# Shaping a nanobody against an archaeal Mrr domain protein

The target is the restriction endonuclease type IV Mrr domain-containing protein from Candidatus Bathyarchaeota archaeon.

Target sequence: MTERLVDLAMEYFRRMGFKVESNVSLEGTSGSTHSFDFIVKKESEVHPVWVKDWRRTAGINVVISLDRAASDVGLSEPILISNKFSEHAKSYAKRRKILLLTKKNLIL

Starting nanobody, numbered sequentially along the chain: QLQLVESGGGLVQPGGSLRLSCEASGFTVSDHFSYWYRQAPGKQRELVAFITSEDIIYYADSVKGRFTISRDNAKNTVYLQMNSLRPEDTAIYYCVTLIKRGSDQENYWGKGTPVTVSS

Structure prediction before any mutation:
């Protein structure tokens, strides 16, 4: 009942048929190292994943940061998981093909 | 004492093939996340392909259908088979392994093997 958001996310991805690699760090073209909670793959699609288990609403800045981190390592269509997203975050994510998932999405 | 040694690079004409090898010592390659990067003169490094310990395989769009990453656990070696080579594939190719040590992670880089695709 009180599982961590990151554990719910792993269970969700496995239940949906993804292969999951946890806790991955990749060096980007900028020379910066970027860490992801997961790299997930189903069929031909590979997605880097951040999990932000925040009480506060996740705003546009974290979505932009994920977009930049994924791009720097050459990956696309990243996934951001948090408890609640602002309307600006949702709008940016839709435009940039970033999937936003909430705890409700992971358990339903 | 951890080492990654790339080999198999060279000069090849467009449309040709090369197989790069990355022999690891000091650790078991199949237990870790392995990947290939390349860097062309005057350009930034770019990810080419990776294979994870969970057998997740990824290819950059620029090489899909032409390159294949694999490993041979008996030889502790990661390979990059490169077919239908183009001049744009000219770069130094680096083998990289992400190794976990306790709570830390480190990327270990090979010295690189040069590949030139030219008439």
């Amino acid at each position: 009942m009180t599982e961590r958001l990151v554990d719910l996310a792993m269970e969700y991805f496995r239940r949906m048929g993804f292969k999951v690699e946890s806790n991955v760090s990749l060096e980007g073209t900028s020379g910066s190292t970027h860490s992801f909670d997961f790299i997930v793959k189903k069929e031909s699609e590979v997605h880097p994943v951040w999990v932000k288990d925040w009480r506060r609403t996740a705003g546009i800045n974290v979505v932009i940061s994920l977009d930049r981190a994924a791009s720097d390592v050459g990956l696309s269509e990243p996934i951001l998981i948090s408890n609640k997203f602002s309307e600006h975050a949702k709008s940016y994510a839709k435009r940039r093909k970033i999937l936003l998932l909430t705890k409700k999405n992971l358990i339903l | 004492q951890l080492q990654l040694v790339e080999s198999g690079g060279g000069l090849v004409q467009p449309g040709g093939s090369l197989r790069l090898s990355c022999e690891a010592s000091g650790f078991t390659v199949s237990d870790h996340f392995s990947y290939w990067y390349r860097q062309a003169p005057g350009k930034q490094r770019e990810l080419v392909a990776f294979i994870t310990s969970e057998d997740i395989i990824y290819y950059a769009d620029s090489v899909k259908g032409r390159f294949t990453i694999s490993r041979d656990n008996a030889k502790n070696t990661v390979y990059l088979q490169m077919n239908s080579l183009r001049p744009e594939d000219t770069a130094i190719y680096y083998c990289v392994t992400l190794i976990k040590r306790g709570s830390d992670q480190e990327n270990y880089w090979g010295k690189g093997t040069p590949v030139t695709v030219s008439s």

All structures and outcomes here are computed predictions, with no measurements behind them.

## 1. Phe33Tyr and Tyr58Arg

Problem: Binder Phe33 (CDR1) rests on target Val24 and Leu26. Binder Tyr58 (CDR2) lies against target Val46 and Leu75 and hydrogen-bonds to the Gly74 backbone. Sort Phe33Tyr plus Tyr58Arg by predicted binding: stronger, weaker or unchanged?

Solution: Much weaker, with no reliable pose predicted. Arginine may suit the hydrophobic patch poorly, but the substitutions' effects are not separated. The starting design remains the baseline.

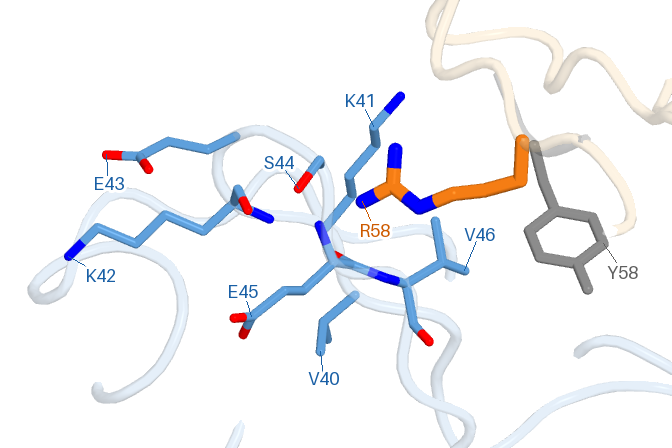
Tyr58Arg overlaid on the baseline pose near target Lys41 and Val46, with the old side chain gray, the new orange and target residues blue. Here and below, any dashes link polar atoms that lie close in one sampled model; the text goes by what most predictions agree on, which may be fewer bonds.

## 2. Ile56Asp

Problem: Binder Ile56 (CDR2) nestles against target Lys19, Val20, Glu21 and Lys41. Give a verdict on Ile56Asp: tighter, looser or the same?

Solution: Looser in the prediction, with placement uncertain. Despite the nearby lysines, aspartate probably sacrifices nonpolar packing and may repel target Glu21.

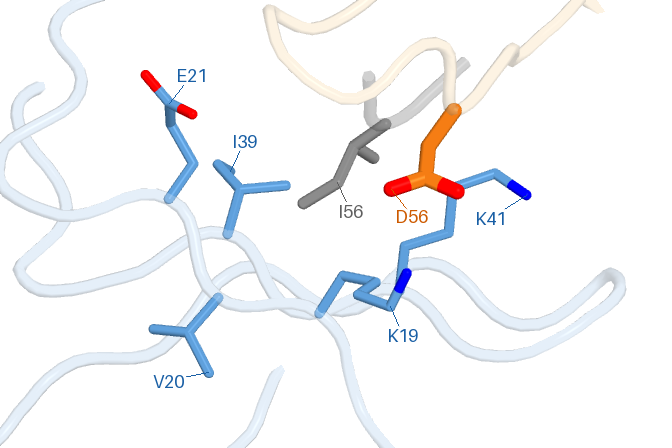
Ile56Asp beside target Lys19, Val20, Glu21 and Lys41.

## 3. Tyr58Leu

Problem: Binder Tyr58 contacts target Val46, Gly74 and Leu75. If built, would a Tyr58Leu candidate be expected to beat the baseline?

Solution: Probably not; it falls far short and yields no dependable pose. Hydrophobicity alone seems insufficient, suggesting that tyrosine's ring, hydroxyl or both matter.

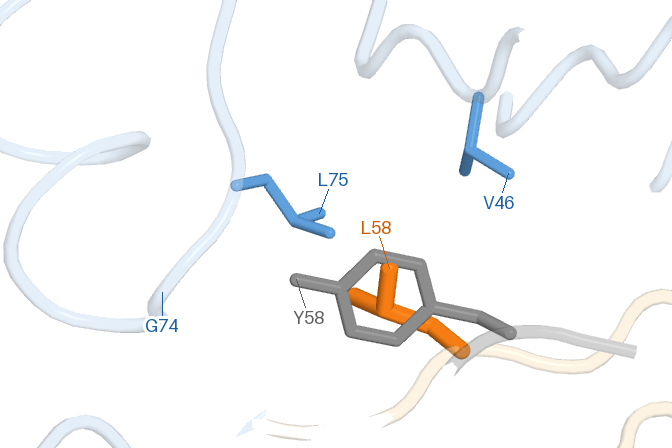
Tyr58Leu with target Val46, Gly74 and Leu75.

## 4. Glu54Tyr

Problem: Binder Glu54 (CDR2) hydrogen-bonds through its backbone to target Glu21. Does Glu54Tyr leave the target held more firmly?

Solution: No, less firmly, as modelled. Tyrosine leans on target Glu21 without that bond, and binder Leu98 loses its packing against target Ser25. The ring may disturb the loop's fit.

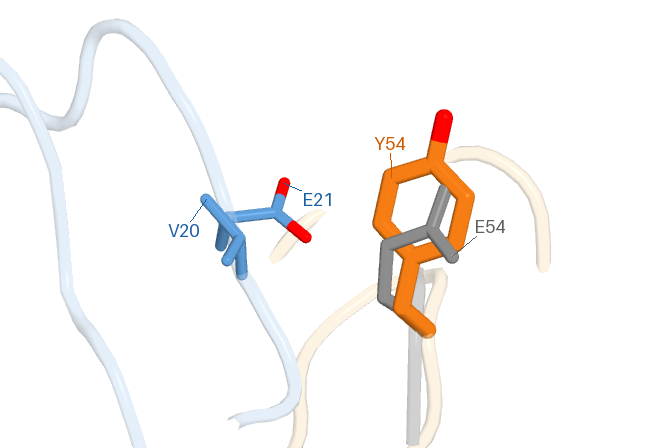
Glu54Tyr near target Val20 and Glu21.

## 5. Tyr35Asn

Problem: Binder Tyr35 (CDR1) presses against target Leu26. Is Tyr35Asn a gain-of-affinity substitution?

Solution: Yes, predicted affinity improves, and this becomes the baseline. Asparagine only grazes Leu26, but binder Leu47, Ile56 and Lys100 gain contacts with target Leu26, Val46 and Asn23, respectively. Removing the ring may let neighboring surfaces settle together.

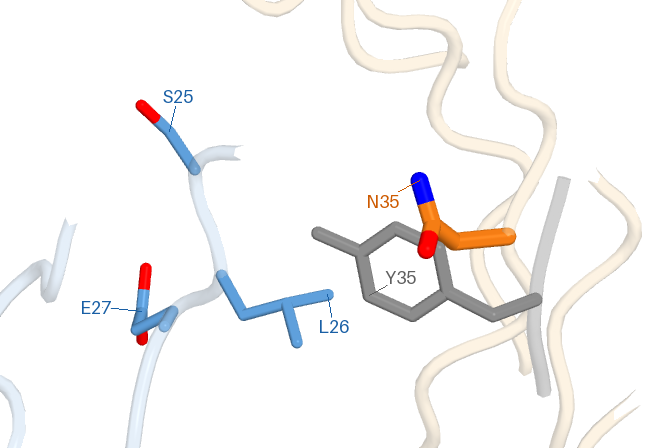
Tyr35Asn beside target Ser25, Leu26 and Glu27.

## 6. Thr52Asp

Problem: Binder Thr52 (CDR2) sits against target Glu21 and hydrogen-bonds to it. Is Thr52Asp predicted to bind worse?

Solution: Yes, far worse, and no trustworthy pose emerges. The likely cause is replacing a hydrogen-bond donor with a negative charge beside the target's carboxylate.

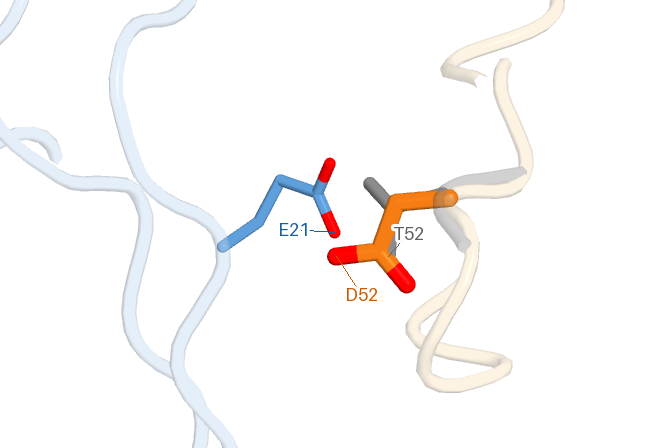
Thr52Asp overlaid on the baseline pose at target Glu21.

## 7. Asn107Leu

Problem: Binder Asn107 (CDR3) just brushes target Ser25. Where does Asn107Leu belong: stronger binder, weaker binder or no change?

Solution: A much stronger predicted binder, and the new baseline. Leucine lightly touches target Ser25, Leu26, Glu27 and Thr33. Binder Gln105 regains hydrogen bonds, present at the start, to the target backbone at Asn23 and Ser25, while binder Ile56 loses target Val46. Leucine may cover the strand better, though such light contacts hardly explain so large a gain.

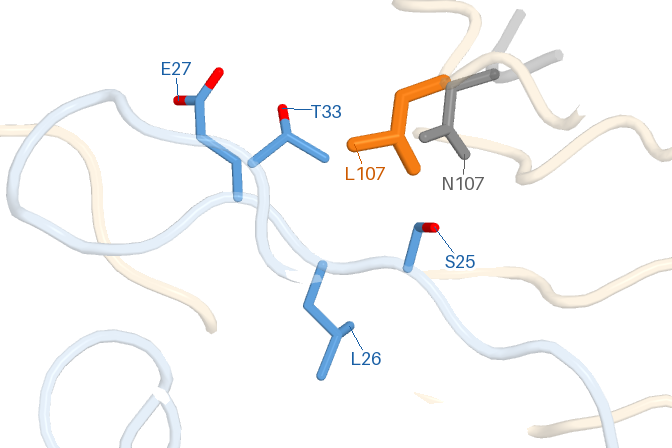
Asn107Leu with target Ser25, Leu26, Glu27 and Thr33.

## 8. Phe33Ser and Leu98Gln

Problem: Binder Phe33 covers target Val24 and Leu26, and binder Leu98 (CDR3) meets target Val24 and Ser25. What is the verdict on Phe33Ser plus Leu98Gln: tighter, looser or the same?

Solution: Tighter by prediction, and both carry forward. Ser33 skims target Glu21, while Gln98 keeps leucine's packing and adds hydrogen bonds to the target backbone at Asn23 and Ser25. Binder Lys100 and Gln105 lose their respective bonds to those sites. Glutamine's amide plausibly suits the exposed strand, but neither substitution can take sole credit.

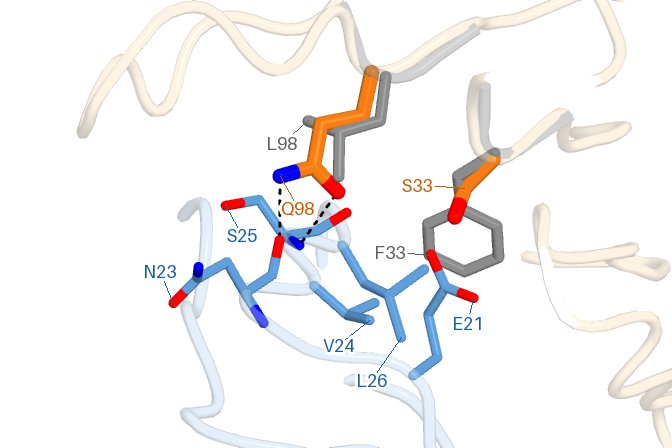
Leu98Gln and Phe33Ser near target Glu21 and Asn23 through Leu26.

## 9. Gln105Arg and Leu107Asn

Problem: Binder Gln105 (CDR3) now only grazes target Ser25 and Ser35, while binder Leu107 lies against target Ser25, Leu26 and Glu27. Would Gln105Arg plus Leu107Asn, if built, outbind the baseline?

Solution: Probably not; it is predicted to fall far short. Arg105 hydrogen-bonds to target Asn23, Ser25 and Ser35, but Asn107 makes only faint contact, and binder Leu47 loses target Leu26. Candidate 7 suggests that removing leucine is the costly part.

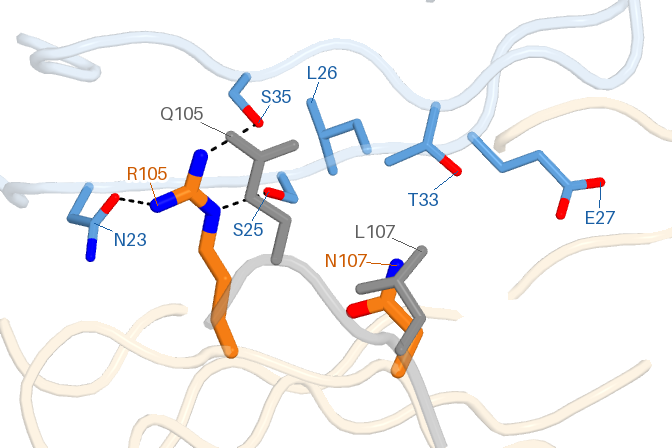
Gln105Arg and Leu107Asn with target Asn23, Ser25, Leu26 and Ser35.

## 10. Asn35Met and Lys100Gln

Problem: Binder Asn35 brushes target Leu26. Binder Lys100 (CDR3) forms a salt bridge with target Glu21 and hydrogen-bonds to the Ser22 backbone. Do Asn35Met and Lys100Gln together give a firmer predicted hold?

Solution: No, about as firm, so the baseline stays. Met35 settles onto target Leu26, while Gln100 has no lasting contact. A gain and a loss may cancel, or both may be small.

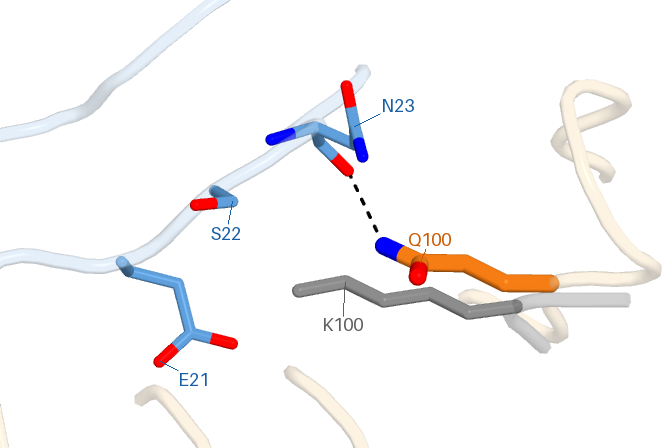
Lys100Gln near target Glu21, Ser22 and Asn23.

## 11. Lys100Leu

Problem: Binder Lys100 still engages target Glu21 and Ser22. Is Lys100Leu a gain-of-affinity substitution?

Solution: No, computed affinity drops sharply, and the pose is unresolved. Candidate 10 also lacks the salt bridge, so either this site needs a polar side chain or Met35 may compensate there.

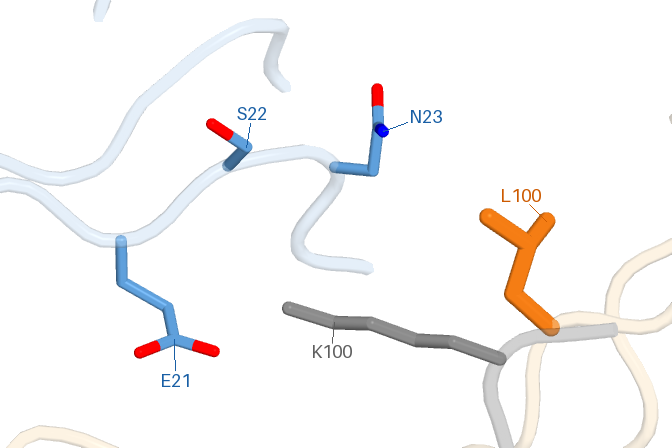
Lys100Leu overlaid on the baseline pose near target Glu21, Ser22 and Asn23.

## 12. Ser30Arg

Problem: Binder Ser30 (CDR1) has no persistent target contact. Is Ser30Arg expected to bind worse?

Solution: No, about equally, and it is not kept. Arginine finds no regular partner either, presumably because this position lies outside the interface.

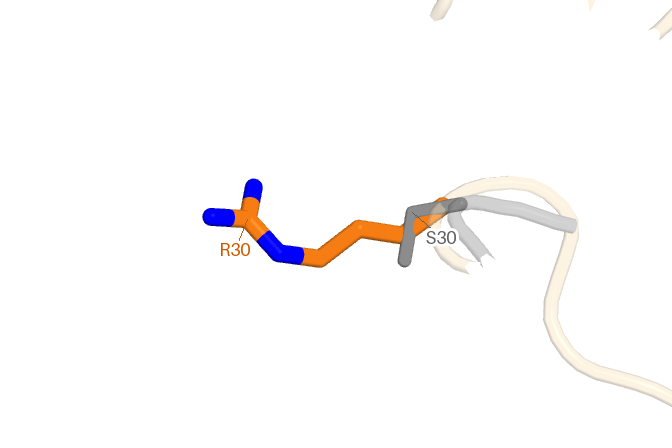
Ser30Arg, with no target residue close enough to draw.

## 13. Gln98Ser and Gln105Arg

Problem: Binder Gln98 bonds to the target backbone at Asn23 and Ser25, and binder Gln105 skims target Ser25 and Ser35. Sort Gln98Ser plus Gln105Arg: stronger, weaker or unchanged?

Solution: Weaker, as predicted. Arg105 bonds to the target Asn23 backbone, but Ser98 scarcely reaches target Ser25, and binder Lys100 loses its links to target Glu21 and Ser22. Serine may be too short, although this pair cannot establish that.

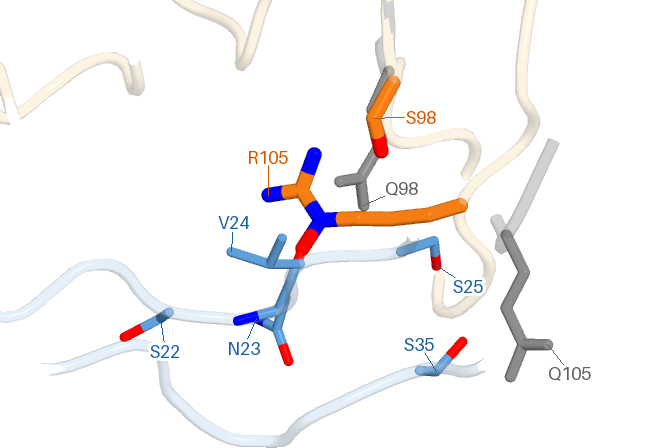
Gln105Arg and Gln98Ser beside target Ser22 through Ser25 and Ser35.

## 14. Thr52Arg and Gln98Phe

Problem: Binder Thr52 bonds to target Glu21, and binder Gln98 to target Asn23 and Ser25. Give a verdict on Thr52Arg plus Gln98Phe: tighter, looser or the same?

Solution: Far looser in the model, with no convincing placement. Arginine may crowd the site despite its complementary charge, and phenylalanine cannot make glutamine's hydrogen bonds. Either could be responsible.

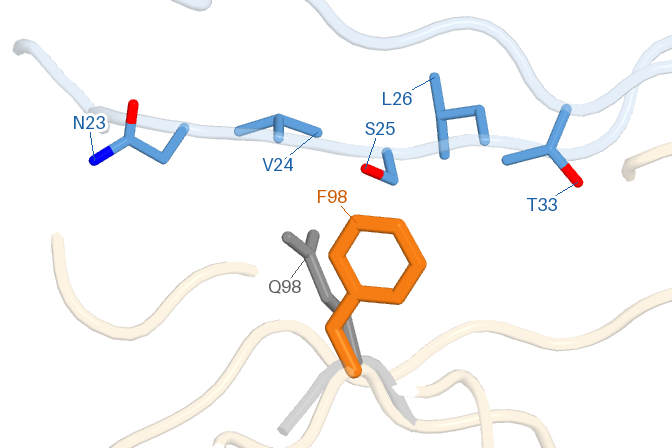
Gln98Phe overlaid on the baseline pose near target Asn23 through Leu26.

## 15. Gln105Arg

Problem: Binder Gln105 lightly touches target Ser25 and Ser35. Would Gln105Arg alone be expected to beat the baseline?

Solution: Probably not; they come out about even, and glutamine stays. Arginine makes the same glancing contacts. This points to Leu107Asn and Gln98Ser as the likely liabilities in candidates 9 and 13.

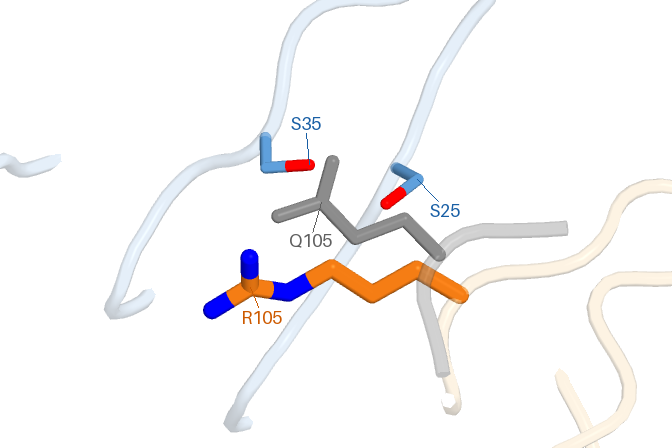
Gln105Arg with target Ser25 and Ser35.

## 16. Thr52Tyr

Problem: Binder Thr52 both touches and hydrogen-bonds to target Glu21. Does Thr52Tyr leave the target bound more firmly?

Solution: No, much less firmly by prediction, without a settled pose. Tyrosine carries its hydroxyl much farther out. Together, the substitutions here suggest a need for a small, neutral donor.

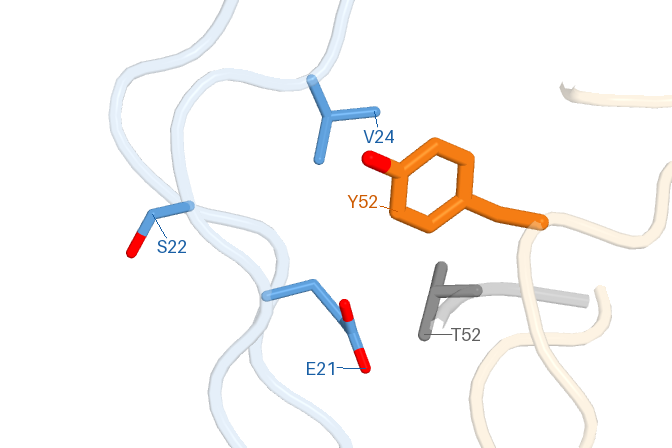
Thr52Tyr near target Glu21, Ser22 and Val24.

## 17. Ser33Phe and Phe50Lys

Problem: Binder Ser33 grazes target Glu21, and binder Phe50 (CDR2) rests on target Leu26 and Ile39. Is Ser33Phe plus Phe50Lys a gain-of-affinity pair?

Solution: No, predicted affinity falls steeply, leaving no reliable pose. Earlier baselines accommodate Phe33, so placing lysine's charge on a hydrophobic patch is the likelier cause, though it is not tested alone.

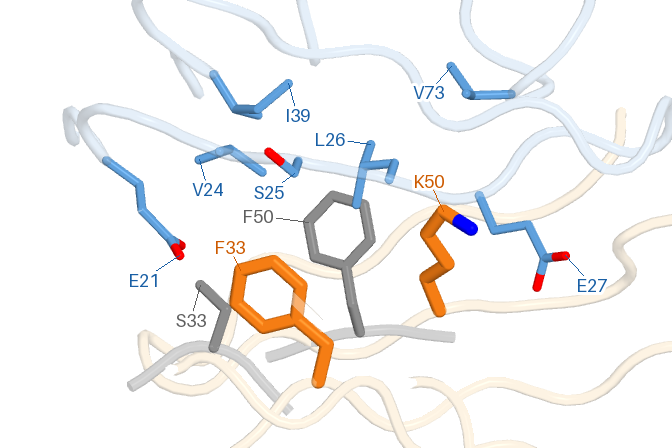
Phe50Lys and Ser33Phe with target Glu21, Val24, Leu26 and Ile39.

## What this target wants

The best design is candidate 8, carrying Phe33Ser, Tyr35Asn, Leu98Gln and Asn107Leu. Its interface is confidently modelled, and its predicted binding is far better than the starting nanobody's.

Final sequence: QLQLVESGGGLVQPGGSLRLSCEASGFTVSDHSSNWYRQAPGKQRELVAFITSEDIIYYADSVKGRFTISRDNAKNTVYLQMNSLRPEDTAIYYCVTQIKRGSDQELYWGKGTPVTVSS

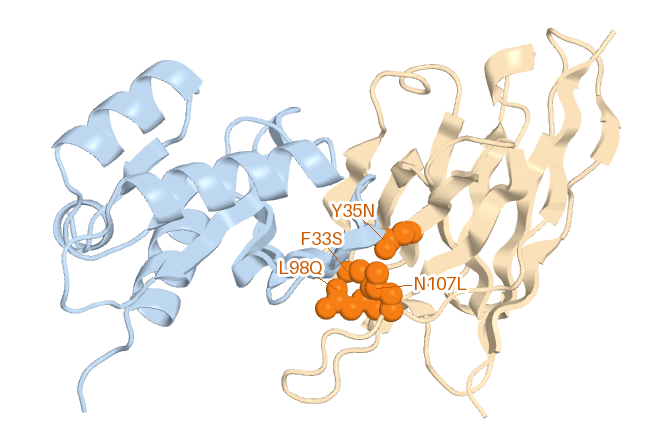
The final complex, with the target pale blue, the binder pale orange and side chains differing from the start as orange spheres.

The predictions favor a binder that follows the target from Glu21 to Glu27. Target Glu21 takes hydrogen bonds from small, neutral binder Thr52 and Ser53 and from the Glu54 backbone, plus a salt bridge from Lys100. A long polar side chain, binder Gln98, reaches the target backbone. Nonpolar binder Leu47, Phe50 and Leu107 gather around target Leu26, while framework Tyr37, Arg45 and Trp109, never varied here, hold target Glu27. Alongside, the binder benefits from aliphatic Ile56 against target Lys19 and Lys41, and aromatic Tyr58 against target Val46 and Leu75.

The predictions also favor asparagine over tyrosine at binder position 35, and Ser33 when paired with Gln98. Positions 30 and 105 tolerate arginine without benefit. The binder changes they discourage are charge or bulk at 52, tyrosine at 54, aspartate at 56, replacing Tyr58, leucine at 100 and asparagine at 107, and probably also shortening Gln98 or putting a charge at 50.